# Antibody Fv variants against a DUF423 domain-containing protein

The target is a DUF423 domain-containing protein from Fungi incertae sedis.

Target sequence: MPSNVLLKAAAILGGTSIGLCSYGSHSIKNIQGITERQIESWSTASKYQQFGALSLLCLYSISKTSAIKPKRISLSATLIFSGTLMFSGSIYLLVLNKDRFKFLGPVTPIGGLAMMAGWFALLF

Starting Fv, numbered sequentially along each chain: VH: EVQLVQSGAEVKKPGSSVKVSCKASGYTSIYYMLSWVRQAPGQGLEWMGVILTLLAQINYAQKFQGRVTITADESTSTAYMELSSLRSEDTAVYYCARNEGGNGETLDYWGQGTLVTVSS VL: NFMLTQPHSVSESPGKTVTISCTRSSGSIKRDAVQWYQQRPGSAPTTVIYENYKRASGVPDRFSGSIDSSSNSASLTISGLKTEDEADYYCQSEGRIYYTLVFGGGTKLTVL

Predicted starting complex, target first:
Amino acid sequence: MPSNVLLKAAAILGGTSIGLCSYGSHSIKNIQGITERQIESWSTASKYQQFGALSLLCLYSISKTSAIKPKRISLSATLIFSGTLMFSGSIYLLVLNKDRFKFLGPVTPIGGLAMMAGWFALLF
Amino acid sequence: EVQLVQSGAEVKKPGSSVKVSCKASGYTSIYYMLSWVRQAPGQGLEWMGVILTLLAQINYAQKFQGRVTITADESTSTAYMELSSLRSEDTAVYYCARNEGGNGETLDYWGQGTLVTVSS
Amino acid sequence: NFMLTQPHSVSESPGKTVTISCTRSSGSIKRDAVQWYQQRPGSAPTTVIYENYKRASGVPDRFSGSIDSSSNSASLTISGLKTEDEADYYCQSEGRIYYTLVFGGGTKLTVL
Repeated sequence: MPSNVLLKAAAILGGTSIGLCSYGSHSIKNIQGITERQIESWSTASKYQQFGALSLLCLYSISKTSAIKPKRISLSATLIFSGTLMFSGSIYLLVLNKDRFKFLGPVTPIGGLAMMAGWFALLF
Repeated sequence: EVQLVQSGAEVKKPGSSVKVSCKASGYTSIYYMLSWVRQAPGQGLEWMGVILTLLAQINYAQKFQGRVTITADESTSTAYMELSSLRSEDTAVYYCARNEGGNGETLDYWGQGTLVTVSS
Repeated sequence: NFMLTQPHSVSESPGKTVTISCTRSSGSIKRDAVQWYQQRPGSAPTTVIYENYKRASGVPDRFSGSIDSSSNSASLTISGLKTEDEADYYCQSEGRIYYTLVFGGGTKLTVL
């Protein structure tokens, strides 16, 4: 990801994650038939979105130094961003309408693996 | 339409093993989540285990740990359940069933069942 | 894991209403979604209710599901009973370990 996109992505993910966390604390309970497991999953998704957003913001700050080659930052940022969207986004959609979005079940763990790979890309 | 077609009935001697197949058709995803459930004559449903092919993950019910082996061949869309050290108590109808939902909590399609009879 | 306890049998006359209970032994019934399966003699089970109250495709609206937190139980209710409803019924939920399942002991419904 280019560094000018990286800051904007971090800001959008961070800001929206706070709104989604607030929804998960209050209004989500109004969904008919919602289970305790689903409420916990939403909370996890919003917290990991916050984590992903902060990670991208940190990578942006590092990109302003010579500490890490630009290709490694770009690879790490791309994996963390896409993995965060897959992980948290799939959970949100599954909680809001499982019948329509049940095909996203496998996307959640793939997103988690992508986030992990993005972090480990910084070692190489 | 999704169909699960199982292998035919088997008669086995105590101490031997049985391998039941379950072929999925009409299923276009490479992701399979498939459970095995058995039912002894006149008894209830008993969950044996599940395979998640995408993550190469298998979970067994504790009762069957060490005796059951669940595998899949993705090239043929076929899952297998092998139960070893058979006893007369293992006489049952064995079903495969597709897990569905976000966490695989629902079994929405069932195979026709395979009768395994264990007798001397 | 926990247990799901069902009555062994229930019976009722055609046209009447029957309720089959499913009581969870530990943890809240509201934690995990409850499914209901119908099994006619000699046949594989079929889904009738999923996610506590949603009817599977092709299931008549006289089948309904509910949750009661005070008794820590789920219920399957069949109104306007027909002779074809005579079957074994099983409740099921997720187990405490991810990707595991728990079945109730089953209930034989007789329509007299």

All structures and binding changes described here are computational predictions, not experimental observations.

## The light-chain contacts and CDR-H3

Light-chain K30R, in CDR-L1, ranks about level with the starting design, which remains the current lead. Lysine and arginine both make a backbone-to-backbone hydrogen bond with target Glu36, a contact that needs no particular side chain. Light-chain Lys54 also gains packing against target Asp99, to no evident benefit.

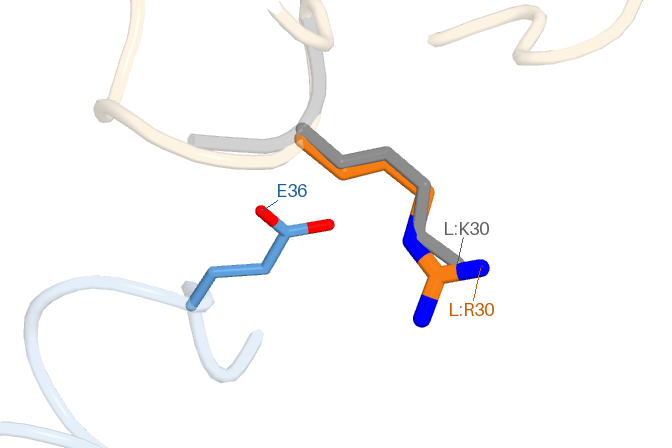
Light-chain K30R beside target Glu36, with the old side chain in gray, the new one in orange and target residues in blue. Here and below, any dashes link polar atoms that lie close in one sampled model; the text follows the consensus of the predictions, so the two can differ.

Heavy-chain Y31P/light-chain Y50H also leaves the ranking essentially unchanged and is not kept. Proline gives up the packing of heavy-chain Tyr31 on target Pro106, but neighboring Tyr32 takes over, which may compensate. In the light chain, His50 only grazes target Asp99, to which Tyr50 hydrogen-bonds, and Tyr53 loses its hydrogen bond to the backbone of target Gln32.

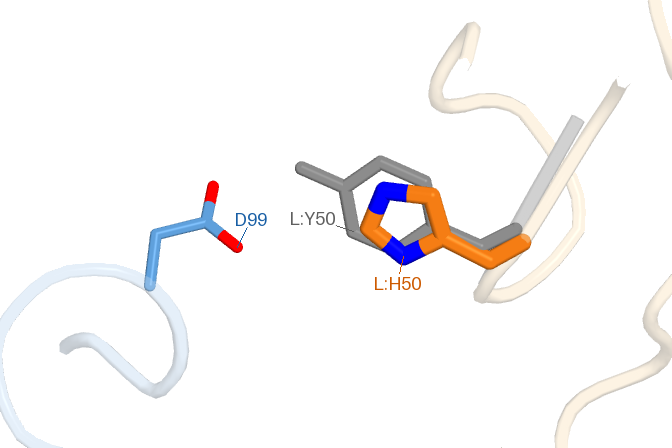
Light-chain Y50H and target Asp99.

Heavy-chain E100W is expected to be a weaker binder than the current lead. In CDR-H3, Glu100 lies against target Lys102 and forms a salt bridge with it. Tryptophan removes the charge and adds bulk, either of which could be costly, but the complex is too uncertain for new contacts to be assigned.

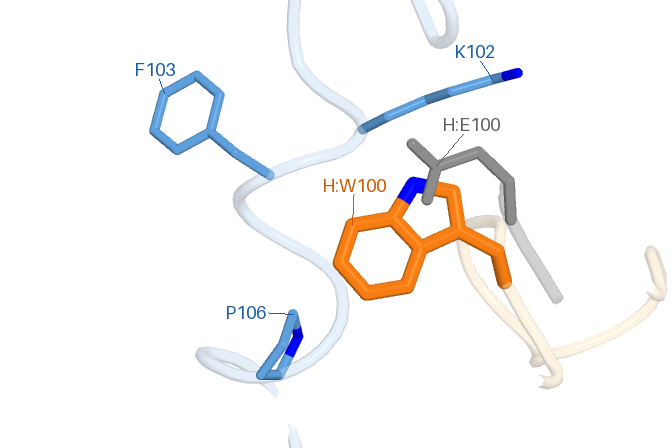
Heavy-chain E100W with target Lys102, Phe103 and Pro106.

Heavy-chain Y31K/light-chain K54V ranks far worse and yields no reliable binding geometry. It removes both the aromatic ring that rests on target Pro106 and the positive charge that pairs with target Asp99. Since heavy-chain Tyr31 is replaced without penalty in the earlier proline design, suspicion falls on the lost salt bridge or the new lysine, but the two cannot be separated.

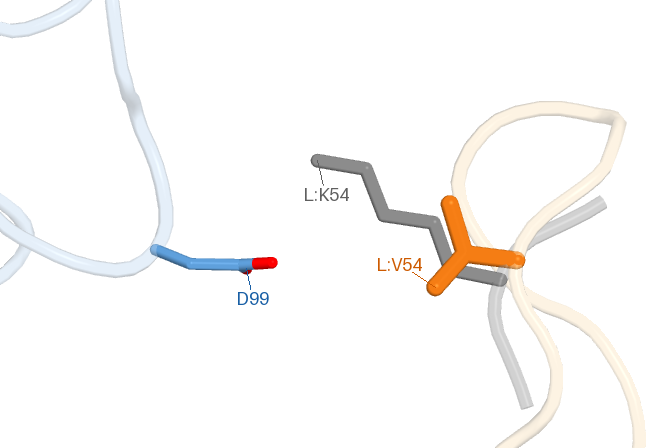
Light-chain K54V and target Asp99.

With heavy-chain G102F, the modelled interface deteriorates sharply. Gly102 of CDR-H3 sits in light contact with target Leu94, Lys98 and Gly105. The mutant cannot be placed with confidence; plausibly there is no room for a phenyl ring, or the loop needs a backbone shape that favors glycine.

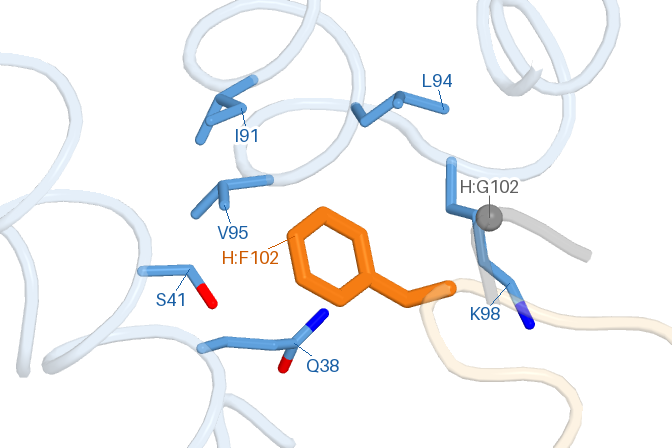
Heavy-chain G102F with nearby target residues, including Ile91, Leu94, Val95 and Lys98.

## Around the target's Gln32–Thr35 loop and Arg37

Light-chain N52Y ranks better and becomes the current lead. Asn52 in CDR-L2 scarcely reaches target Gly33, whereas tyrosine packs against both Gly33 and Thr35. Glycine leaves the backbone of this target loop accessible, and covering it with a flat ring is a likely source of the gain.

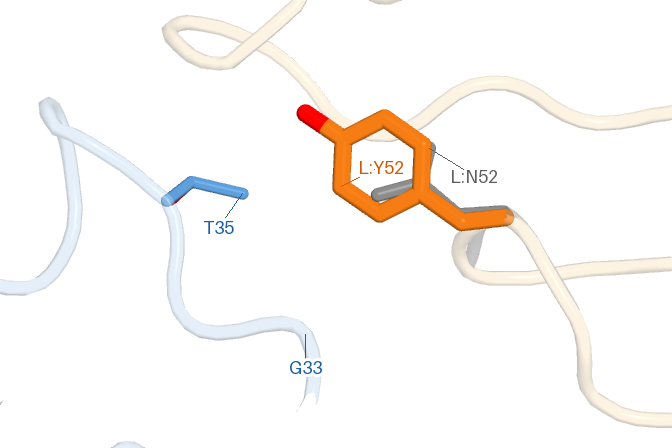
Light-chain N52Y with target Gly33 and Thr35.

Light-chain Y53S/Y98W is expected to bind more weakly than this new lead. Serine loses both the packing and the hydrogen bond that Tyr53 makes with target Gln32. In CDR-L3, tryptophan only brushes target Arg37, against which Tyr98 packs, so the larger ring gives less contact. Either mutation could account for the decline.

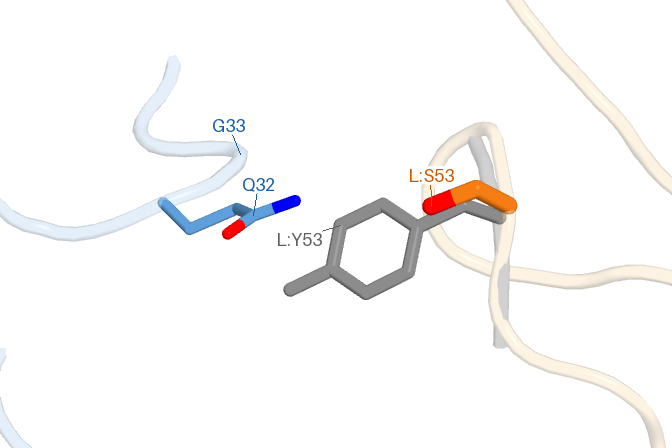
Light-chain Y53S with target Gln32 and Gly33.

With heavy-chain L52Y/light-chain D32S, the modelled interface improves, and both mutations are carried forward. Heavy-chain Tyr52 just reaches target Gly105 and Pro106, where leucine has no consistent contact. Light-chain Ser32 gives up a salt bridge to target Arg37 and touches it and Thr35 only lightly, while light-chain Arg96 gains a backbone hydrogen bond to Arg37. That salt bridge thus appears dispensable here, although neither mutation can be credited alone.

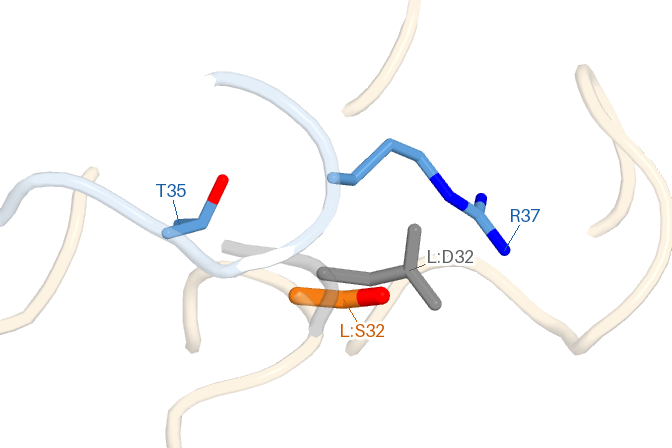
Light-chain D32S with target Thr35 and Arg37.

## Between target Thr35, Lys98 and Asp99

Heavy-chain N103W/light-chain A33Q ranks about the same as the current lead and is not retained. Heavy-chain Asn103 packs and hydrogen-bonds with target Lys98; tryptophan instead lies against the hydrophobic Ile91 and Leu94 of the target. Light-chain Gln33 meets target Thr35 more fully than alanine does and supplies its own hydrogen bond to Lys98. The gains and losses may roughly cancel.

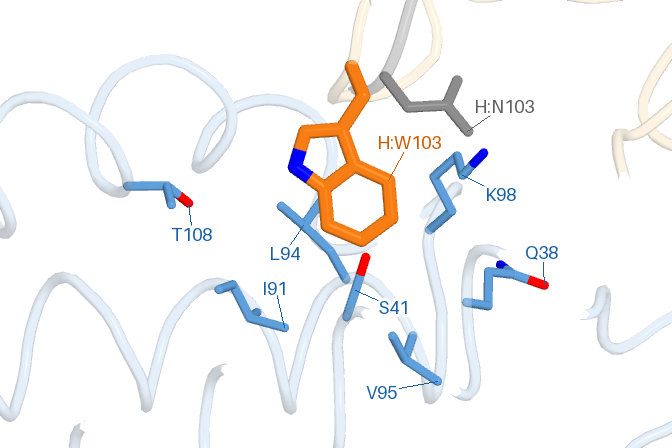
Heavy-chain N103W with nearby target residues, including Ile91, Leu94 and Lys98.

Light-chain K30H/A33S makes no appreciable difference to predicted binding, and the lead stands. His30 preserves the main-chain hydrogen bond with target Glu36, as arginine does, and Ser33 stays as marginal to target Thr35 as alanine. In the heavy chain, Tyr31 gains packing on target Pro106 while Leu55 loses it on Pro109.

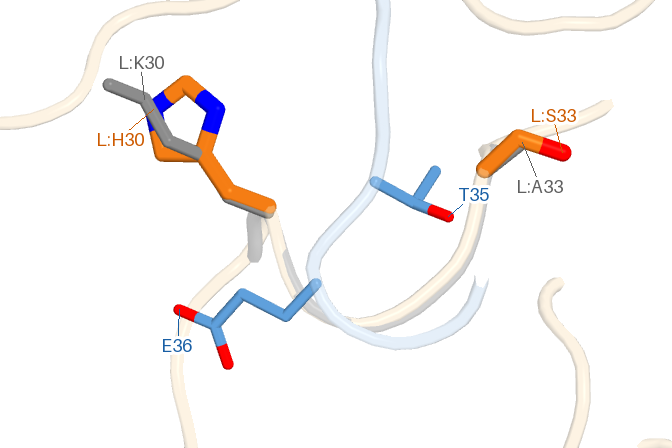
Light-chain K30H/A33S with target Thr35 and Glu36.

Light-chain K54R ranks worse. Both residues form a salt bridge with target Asp99, so the contacts do not explain the result. The broader guanidinium group may fit less comfortably than the amine of lysine.

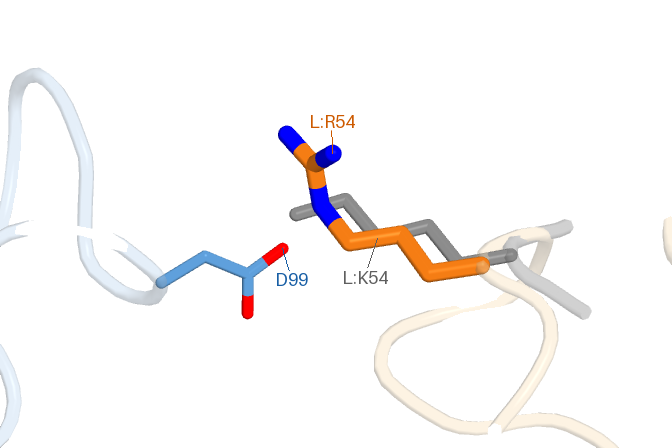
Light-chain K54R and target Asp99.

Heavy-chain G102Q/light-chain A33V is expected to be a far weaker binder, and its placement on the target is uncertain. In the lead, heavy-chain Gly102 skims target Leu94, Lys98, Lys102 and Gly105, while light-chain Ala33 skims Thr35. Light-chain position 33 accepts glutamine and serine in other designs, whereas heavy-chain G102F alone is severely penalized. Loss of the glycine is therefore the likelier cause, though valine may contribute.

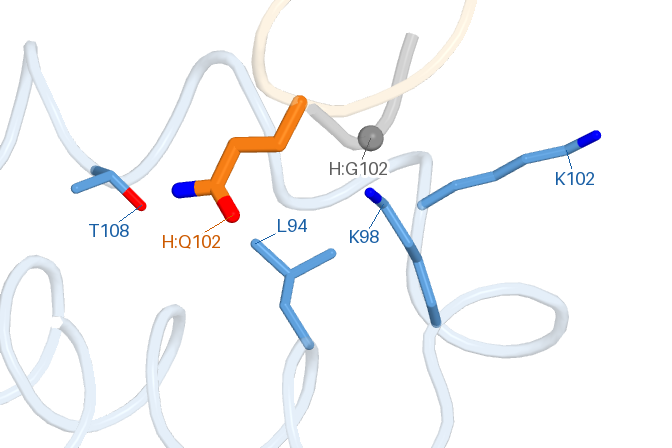
Heavy-chain G102Q with target Leu94, Lys98, Lys102 and Thr108.

## The charged helical surfaces at target Arg37 and Lys98

Heavy-chain S29F/light-chain R96D is expected to be a stronger binder and becomes the current lead. Neither serine nor phenylalanine at heavy-chain position 29 makes a persistent target contact, and light-chain Asp96 keeps the backbone hydrogen bond to target Arg37. Elsewhere, light-chain Arg31 gains packing on target Arg37 and heavy-chain Tyr31 on Pro106, while heavy-chain Glu100 no longer rests against Lys102. Swapping a positive charge for a negative one near Arg37 plausibly helps, but an indirect effect of the phenylalanine cannot be excluded.

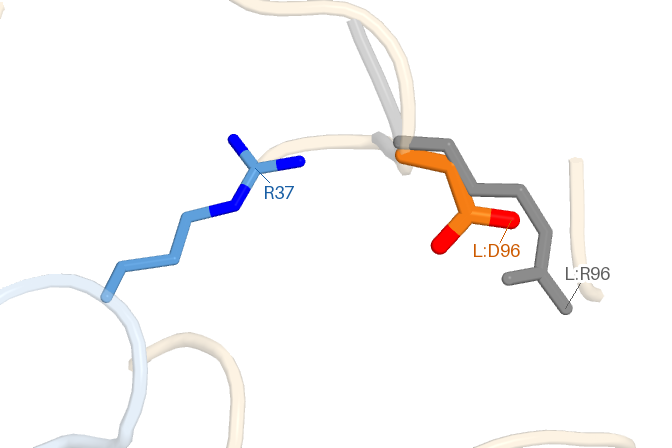
Light-chain R96D and target Arg37.

Light-chain E51Q ranks alongside the current lead without replacing it. Glu51 packs and forms a salt bridge with target Lys98, but also sits near the like charge of target Asp99. Glutamine makes only glancing contact with these two and Gln38, so relief from repulsion may offset the lost attraction. Light-chain Glu94 also loses its packing on target Arg37.

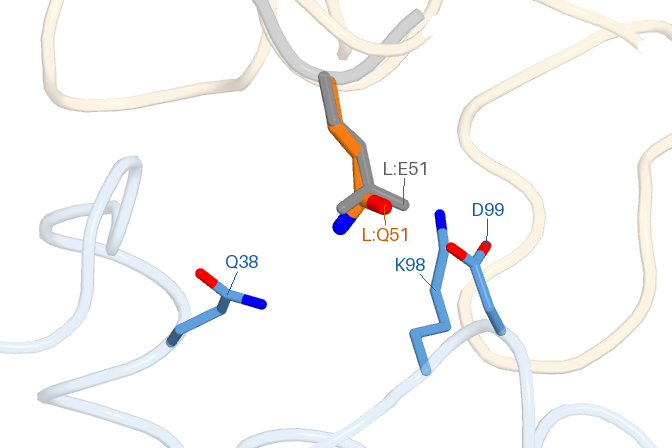
Light-chain E51Q with target Gln38, Lys98 and Asp99.

With light-chain S28E/R31K, the modelled interface deteriorates. Lys31 keeps the backbone hydrogen bond to target Arg37 and the packing on Glu36, but lacks arginine's salt bridges to Glu36 and Glu40 and its packing on Arg37. The salt bridge from heavy-chain Glu105 to target Lys98 and the hydrogen bond from light-chain Asp96 to Arg37 also disappear. Arginine probably spans the two target carboxylates better, although light-chain Glu28, at the fringe of target Glu36, could add repulsion.

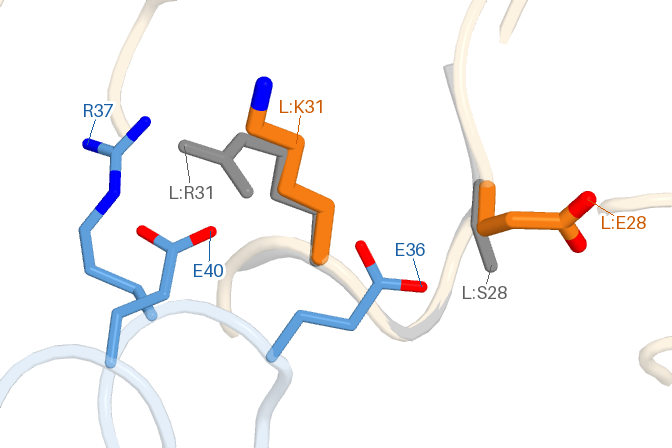
Light-chain S28E/R31K with target Glu36, Arg37 and Glu40.

Heavy-chain G101L/light-chain Y98P is predicted to bind about as well as the lead and is not adopted. Leucine packs against target Lys102, Phe103 and Pro106, a surface that heavy-chain Gly101 hardly engages. Meanwhile, target Arg37 loses close packing from both light-chain position 98 and light-chain Arg31. A gain on one side could be balancing a loss on the other, or both could be small.

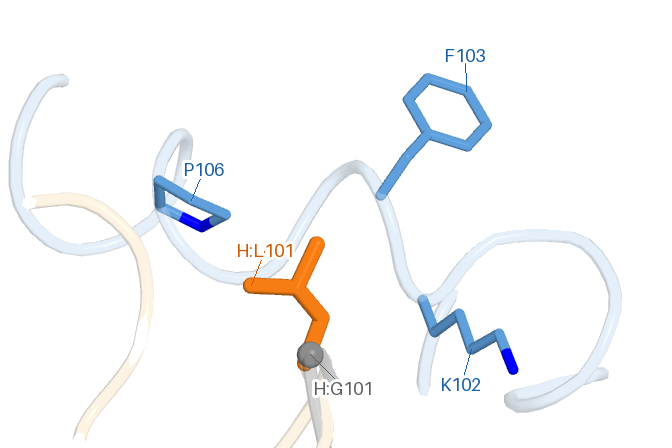
Heavy-chain G101L with target Lys102, Phe103 and Pro106.

Heavy-chain E100D/light-chain Y98P likewise ranks about the same, leaving the lead in place. Heavy-chain Glu100 pairs with target Lys98 in the lead, and the shorter aspartate keeps that salt bridge. The same light-chain packing on target Arg37 is lost again, this time with no new contact in exchange, which suggests that it contributes little.

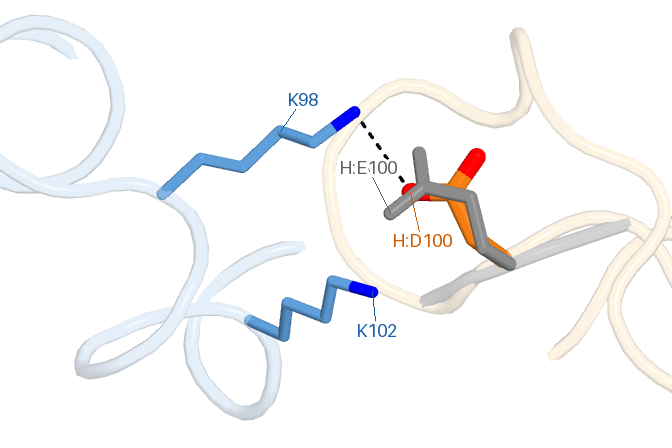
Heavy-chain E100D with target Lys98 and Lys102.

## The whole interface

The best design overall combines heavy-chain S29F/L52Y with light-chain D32S/N52Y/R96D. It ranks far better than the starting design, and its interface is predicted with confidence.

Final Fv: VH: EVQLVQSGAEVKKPGSSVKVSCKASGYTFIYYMLSWVRQAPGQGLEWMGVIYTLLAQINYAQKFQGRVTITADESTSTAYMELSSLRSEDTAVYYCARNEGGNGETLDYWGQGTLVTVSS VL: NFMLTQPHSVSESPGKTVTISCTRSSGSIKRSAVQWYQQRPGSAPTTVIYEYYKRASGVPDRFSGSIDSSSNSASLTISGLKTEDEADYYCQSEGDIYYTLVFGGGTKLTVL

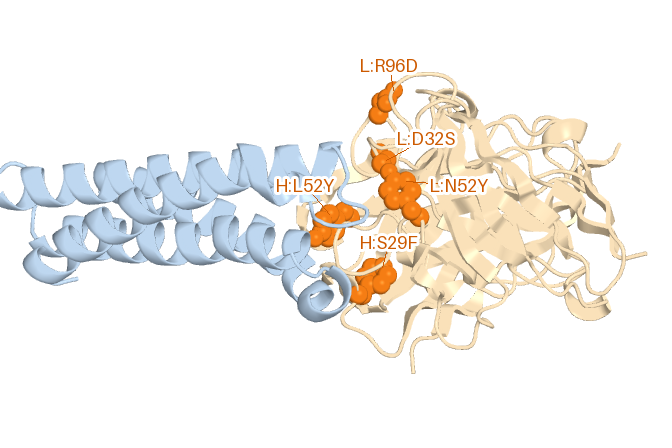
The final complex, with the target in pale blue, the binder in pale orange and side chains that differ from the start as orange spheres.

Around target Glu36, Arg37 and Glu40, the predictions favor complementary charges on the light chain: Arg31 for the two glutamates, and Glu94 and probably Asp96 near the arginine. The adjoining target loop, Gln32 to Thr35, suits aromatic rings at light-chain positions 52 and 53, with the clearest evidence for Tyr52.

Target Lys98 is served by acidic residues at heavy-chain positions 100 and 105, and target Asp99 by lysine at light-chain position 54. Heavy-chain Tyr31, Leu54 and Leu55 provide nonpolar cover for target Pro106 and Pro109. Light-chain positions 30, 33, 51 and 98 appear more permissive.

Above all, the predictions argue against adding a large side chain at heavy-chain Gly102. They also disfavor tryptophan at heavy-chain position 100, and treating lysine and arginine as interchangeable at light-chain position 54 and probably 31.